# Shaping a minibinder against the ALKBH8 dioxygenase domain

The target is the Fe2OG dioxygenase domain of mouse ALKBH8, a tRNA-modifying enzyme.

Target sequence: KPDQLTINQYEPGHGIPAHIDTHSAFEDEIISLSLGSAIVMDFKHPEGVTVQVMLPRRSLLVMTGESRYLWTHGITPRKFDTVQASEQFKGGIITSDIGDLTLSKRGMRTSFTFRKVR

Starting minibinder, 92 residues: SDKLKIVTLDLDPRDDFSNLSRDEKEEVLEILRDILELLKSGKVEAYIYDEDGDKKPDKELKKPRGMDKDEVRELLEIYEDLLEILGFDDFD

A model of the two together, with the target as the first chain:
């Protein structure tokens, strides 16, 4: 059962560099609640692949396994995200397919990151 | 192998979390309860990030009395709506 909570707040245009939450400090599962505004999070694999994940407002992100320990995650500083219209509400991995792209204007995002201390 | 899961909690009174099973709703309820308990205890770290990605402690977010902030109210709204949808009264 997680016993540590961190609240992070991001204004439009603000972000966080790519990182991995410290393995020795926290157990396997990391849960992050997104409130306020939607945002796109970048996940980067050590081999160079980057995946963008749409995190809608009022959503829970659960990271375990490779997403927790192998891929770095971060938020690029920008005021707008380009997403597929379908992903704007549902969330998920943003594909590179051309189609129903839309601009998602960032507002203030607050995350509640919920972890268990080792 | 790779586990990334996103669960949308957006409540429209007309839509009732129709995209989540009852078991998923109960799991979310437990997560929200645990978050609320940690907020009340004051065992919380809080940060505001700047343009360069550097973090800065936010003393107002750290305080347990910050339970009246907009973000905490939104969290409580989600929690109470989920309780109602699952058929729990305000009684435990």
């Amino acid at each position: 059962k997680p016993d540590q909570l961190t609240i992070n707040q991001y204004e439009p245009g603000h972000g966080i560099p790519a990182h991995i939450d410290t393995h020795s400090a926290f157990e396997d599962e990391i849960i992050s609640l997104s409130l306020g505004s939607a945002i796109v999070m970048d996940f980067k694999h050590p081999e160079g692949v980057t995946v963008q994940v749409m995190l809608p407002r009022r959503s829970l992100l659960v990271m375990t396994g490779e997403s927790r320990y192998l891929w770095t995650h971060g938020i690029t500083p920008r005021k707008f995200d380009t997403v597929q219209a379908s992903e704007q509400f549902k969330g998920g991995i943003i594909t590179s397919d051309i189609g129903d792209l839309t601009l998602s204007k960032r507002g203030m995002r607050t995350s509640f990151t919920f972890r268990k201390v080792r | 192998s790779d586990k990334l899961k996103i669960v949308t909690l957006d409540l429209d009174p007309r839509d009732d979390f129709s995209n989540l099973s009852r078991d998923e709703k109960e799991e979310v309820l437990e997560i929200l309860r645990d978050i609320l308990e940690l907020l009340k205890s004051g065992k919380v770290e809080a940060y505001i990030y700047d343009e360069d990605g550097d973090k800065k402690p936010d003393k107002e977010l750290k305080k347990p009395r910050g339970m009246d902030k907009d973000e905490v109210r939104e969290l409580l709204e989600i929690y109470e709506d989920l309780l109602e949808i699952l058929g729990f009264d305000d009684f435990d």

The site offers two strands for backbone pairing, around target L60 and target I7, and a hydrophobic face that includes target L5, F112 and F114. The binder starts with a strand along each and helices over the face.

All structures and binding effects here come from computation, not experiment. Each mutant is built from and compared with the incumbent, the best design so far. Residues are the binder's unless marked as the target's.

## 1. E45K and L75I

This mutant is expected to be a weaker binder. K45 keeps its backbone bonds to target L5 and I7 but leaves target T6, while I75 sits closer against target L33, L35 and F112. The lost contact may outweigh the gain, though neither change is tested alone.

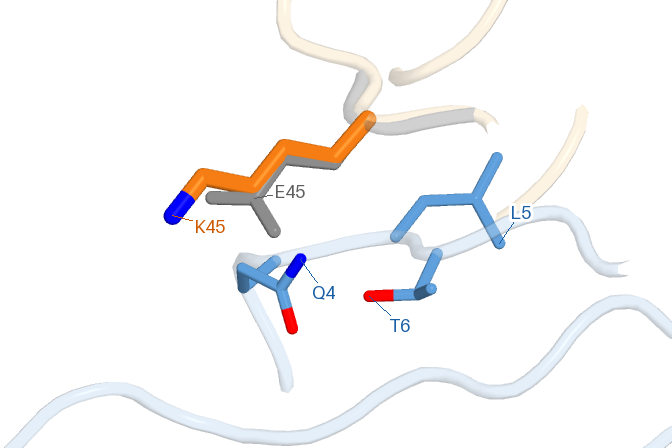
E45K near target Q4, L5 and T6, with the old side chain gray, the new orange and target residues blue. Dashes in these pictures mark polar contacts in a single prediction; the text goes by what most predictions agree on, which may be fewer bonds.

## 2. L38V and E51A

The pair is far less likely to bind, by the model. L38 lies against target D3, Q4, L5 and F114, and E51 against target H14. With both shortened, no reliable complex emerges, so lost reach is only a guess at the cause.

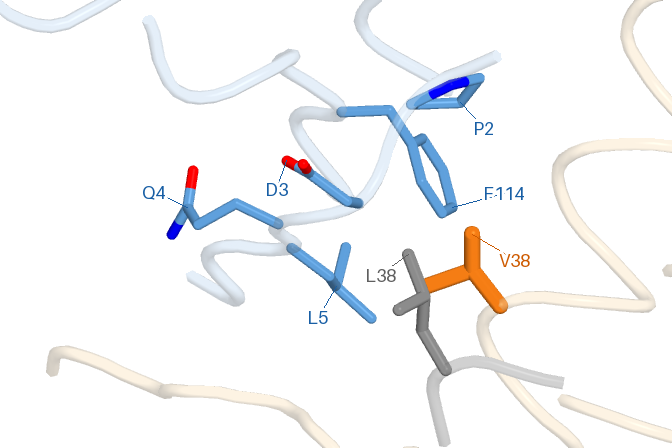
L38V beside target D3, Q4, L5 and F114.

## 3. K5G

K5G is expected to be a much stronger binder and becomes the incumbent. The backbone of K5 pairs with target V62, whereas G5 bonds to target T64 and S67. The first strand slides by two residues, so V7 now pairs with target V62 and L9 with target L60. Glycine's flexibility and lack of a side chain probably permit this register.

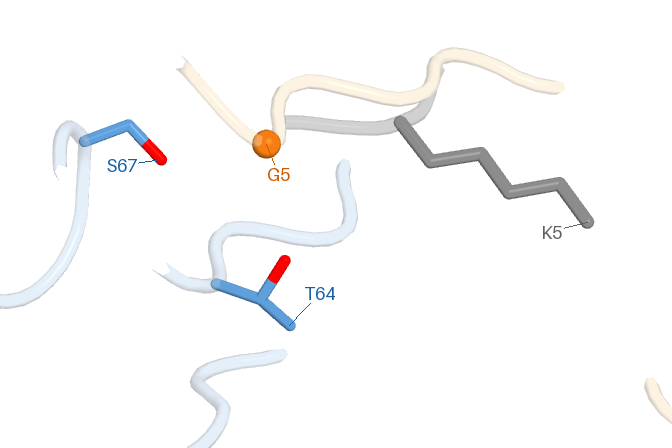
K5G near target T64 and S67, with the old binder overlaid on the new pose.

## 4. E30K

Predicted binding stays about level, and E30 remains. Neither side chain holds a steady target contact here, which may explain why reversing the charge matters little.

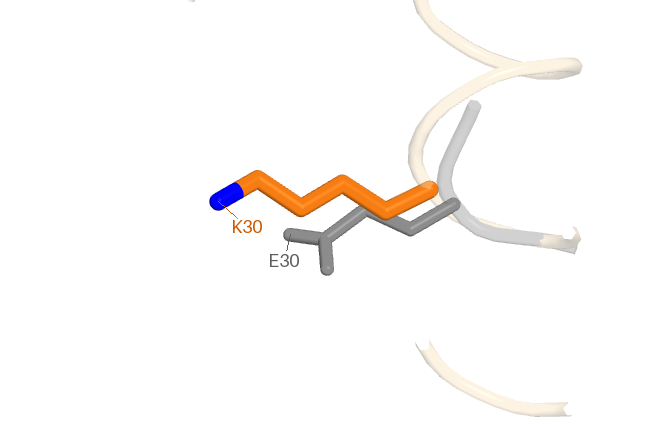
E30K, with no target residue close enough to draw.

## 5. L9V

By the model, L9V is about as likely to bind, and the incumbent stands. Valine preserves the backbone pairing with target L60 but loses side-chain contact with it. V28 now touches that leucine, perhaps compensating.

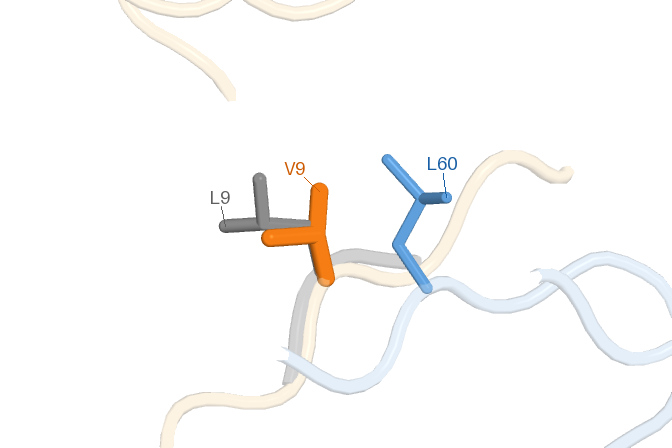
L9V next to target L60.

## 6. L11Q, E45L and D50N

A far weaker binder is expected. L11 pairs with target R58 and covers target L60; polar Q11 does neither. L45 loses the backbone bonds to target L5 and I7, while position 50 stays peripheral. The pose shifts and the first strand returns to its old register, suggesting disruption along both strands.

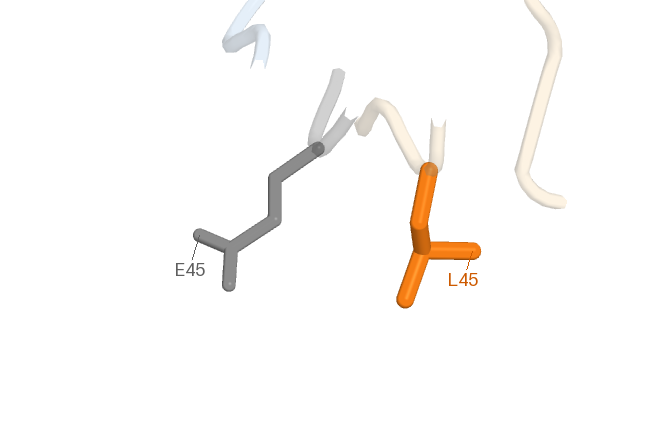
E45L, with the old binder overlaid on the new pose and no target residue close enough to draw.

## 7. Y47F

The prediction hardly moves, so Y47 stays. Either ring rests against target T6, with the backbone bonded to target I7 and Q9. The hydroxyl appears dispensable.

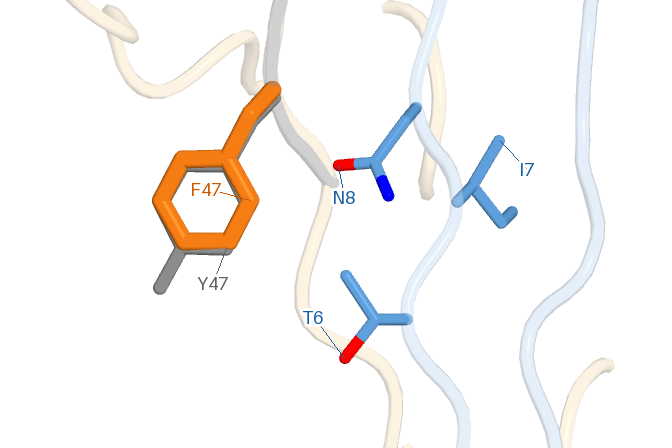
Y47F alongside target T6, I7 and N8.

## 8. L4E and L38M

This mutant is expected to bind about as well and is not adopted. E4 retains the backbone bonds to target S67 and still meets target W71. M38, long and nonpolar, preserves leucine's contacts with target D3, L5 and F114 and adds target Q4.

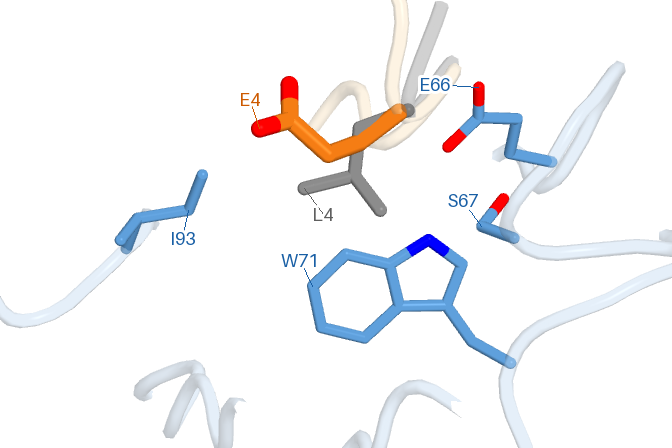
L4E among target E66, S67, W71 and I93.

## 9. L4I and L9Y

The model finds binding about equally likely, leaving the incumbent in place. I4 additionally reaches target V51 and Y9 target V62, while binder L61 loses touch with target I7 and Q9. Positions 4 and 9 keep their backbone bonds, which seem to matter more than their side chains.

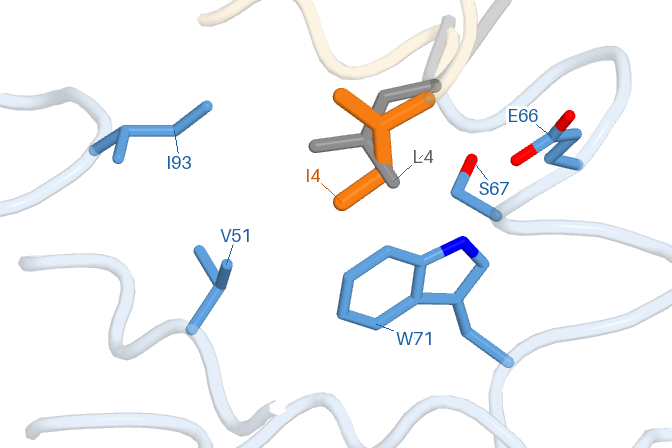
L4I near target V51, S67 and W71.

## 10. L9V and E51K

Expected binding is essentially unchanged, and neither change is kept. V9 again holds only its backbone pairing with target L60. Position 51 merely grazes target G13, H14 and P77 with either charge.

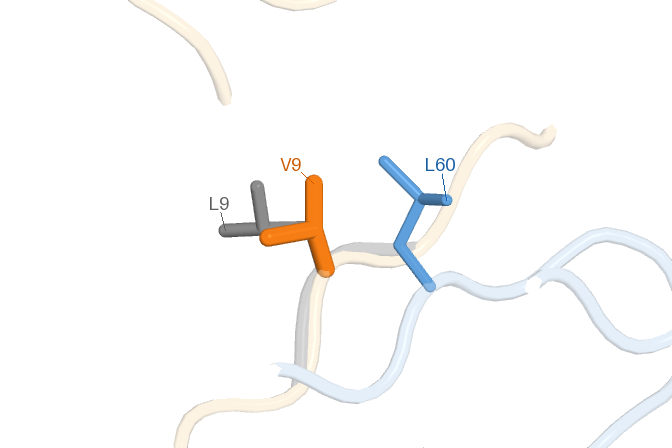
L9V beside target L60.

## 11. Y49F

Y49F is about as likely to bind, by the model, and is set aside. Phenylalanine still contacts target N8, Y10 and I16 and pairs with target Q9. The hydrogen bonds to target N8 and H14 disappear, apparently at little cost.

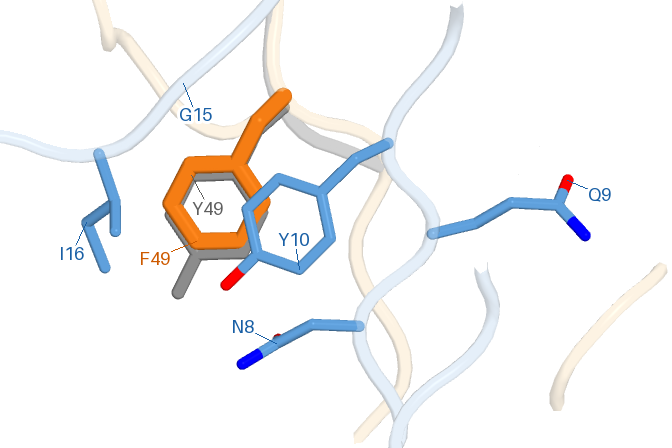
Y49F against target N8, Q9, Y10 and I16.

## 12. G5T

Threonine here is expected to make a weaker binder. Position 5 leaves target T64 and S67 to pair with target V62, as lysine did, and D2 again approaches the like-charged target E66. Both side chains tried give the old register, supporting the inference that the new one needs glycine.

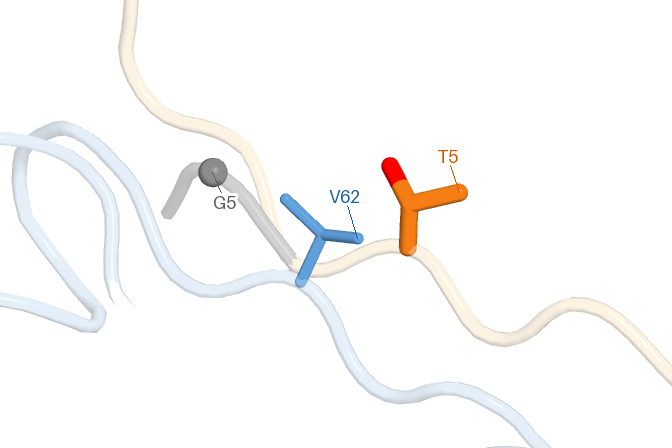
G5T near target V62, with the old binder overlaid on the new pose.

## 13. V7W and L75E

The model rates this mutant less likely to bind. W7 keeps its pairing with target V62 and adds side-chain contact. E75 gains salt bridges to target R57 and R58 but gives up leucine's contacts with target L33 and F112, and E71 loses target T110. Placing a charge by this hydrophobic patch may be costly, although W7 could also contribute.

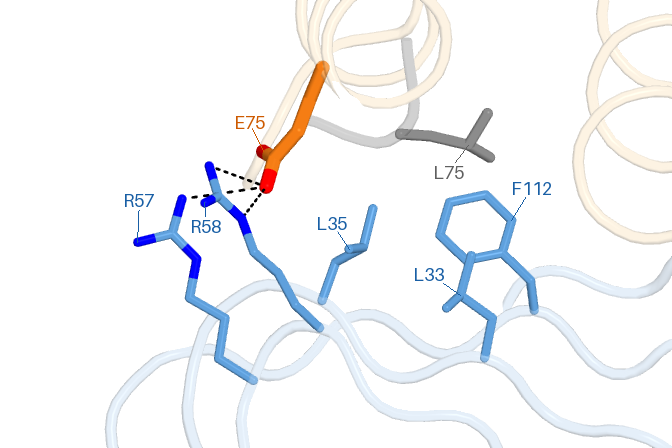
L75E among target L33, L35, R57, R58 and F112.

## 14. L38K, E71S and D81E

The triple mutant is expected to be a stronger binder, and all three changes carry forward. K38 stays against target D3 and L5, where its long chain and positive tip could suit leucine and aspartate together. S71 retains target L35 but loses the hydrogen bond to target T110, and position 81 has no steady contact either way. The contacts do not readily explain the gain.

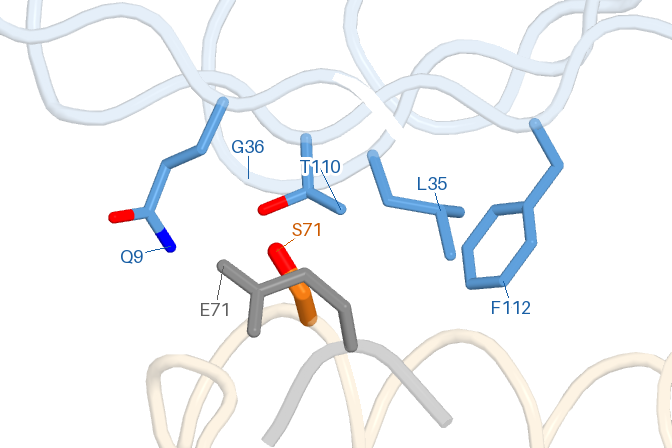
E71S near target Q9, L35, T110 and F112.

## 15. A46T and Y49I

Together these are more likely to bind, by the model, and give a new incumbent. T46 rests against target I7, which alanine scarcely reaches. I49 gives up target I16 and the hydrogen bond to target N8, but still touches target N8 and Y10 and pairs with target Q9. Both new residues are beta-branched and may stabilize the second strand; their separate shares are unknown.

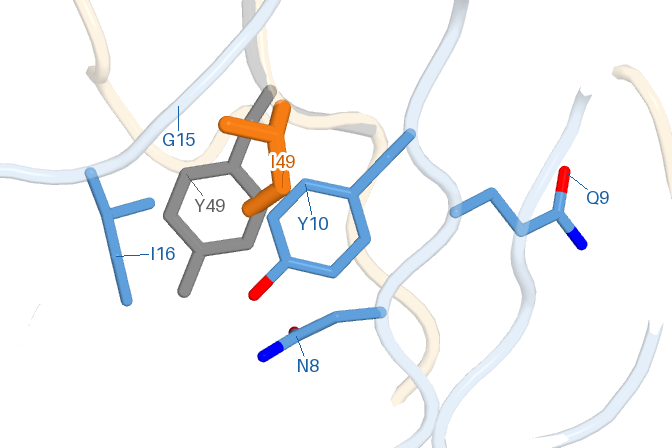
Y49I alongside target N8, Q9, Y10 and I16.

## 16. I6Q, L39A and D50A

Binding becomes far less likely, by the model, and no trustworthy pose remains. In the incumbent, I6 nestles against target F43 and S67, L39 covers target L5, and D50 only brushes the surface. Losing two hydrophobic contacts is a plausible cause.

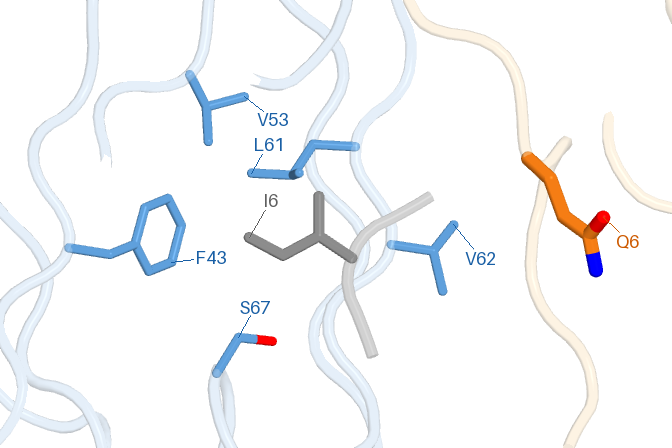
I6Q near target F43, V53, L61 and S67, with the mutant overlaid on the incumbent's pose.

## 17. I6W and I48L

This mutant is expected to be a much weaker binder. W6 extends beyond target F43 and S67 to target V51, W71 and I93, but K3 loses its hold on target E66 and L4 its side-chain contact with target S67. L48 touches target Q9 as isoleucine does. The bulky ring may displace the N-terminal loop, though I48L cannot be excluded.

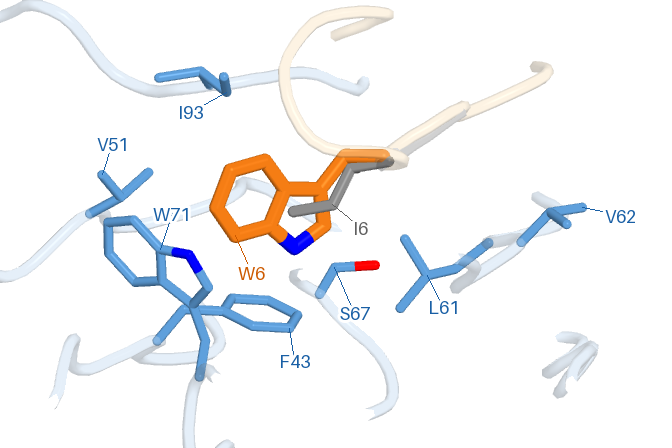
I6W among target F43, V51, S67, W71 and I93.

## What the target wants

The overall best is mutant 15, carrying K5G, L38K, A46T, Y49I, E71S and D81E. It is expected to be a far stronger binder than the starting design.

Final sequence: SDKLGIVTLDLDPRDDFSNLSRDEKEEVLEILRDILEKLKSGKVETYIIDEDGDKKPDKELKKPRGMDKDSVRELLEIYEELLEILGFDDFD

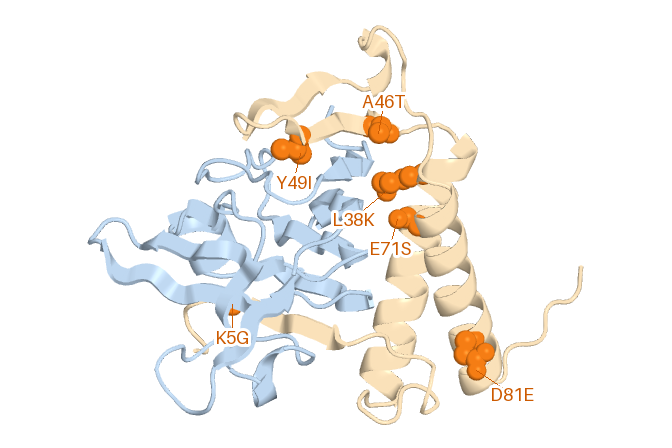
The final complex, with the target pale blue, the binder pale orange and side chains that differ from the start as orange spheres.

The predictions favor backbone pairing along both target strands. Glycine at position 5 appears to set the register, placing V7, L9 and L11 opposite target V62, L60 and R58. Positions 45, 47 and 49 pair with target L5, I7 and Q9, and beta-branched residues at 46 and 49 are favored as a pair.

Between the strands, the modelled interface uses aliphatic I31, I35 and L39 to cover target L5, L60, F112 and F114. Position 38 seems to suit a longer side chain, and position 6 a moderately sized hydrophobic one. Acidic E74 meets target R57 and R58, while positions 4 and 9 tolerate variety.

The predictions argue against a side chain at position 5. More tentatively, since these changes came in groups, they discourage polar or bulky residues at 6, glutamine at 11, shortening 38 or 39, replacing E45, and a charge at 75.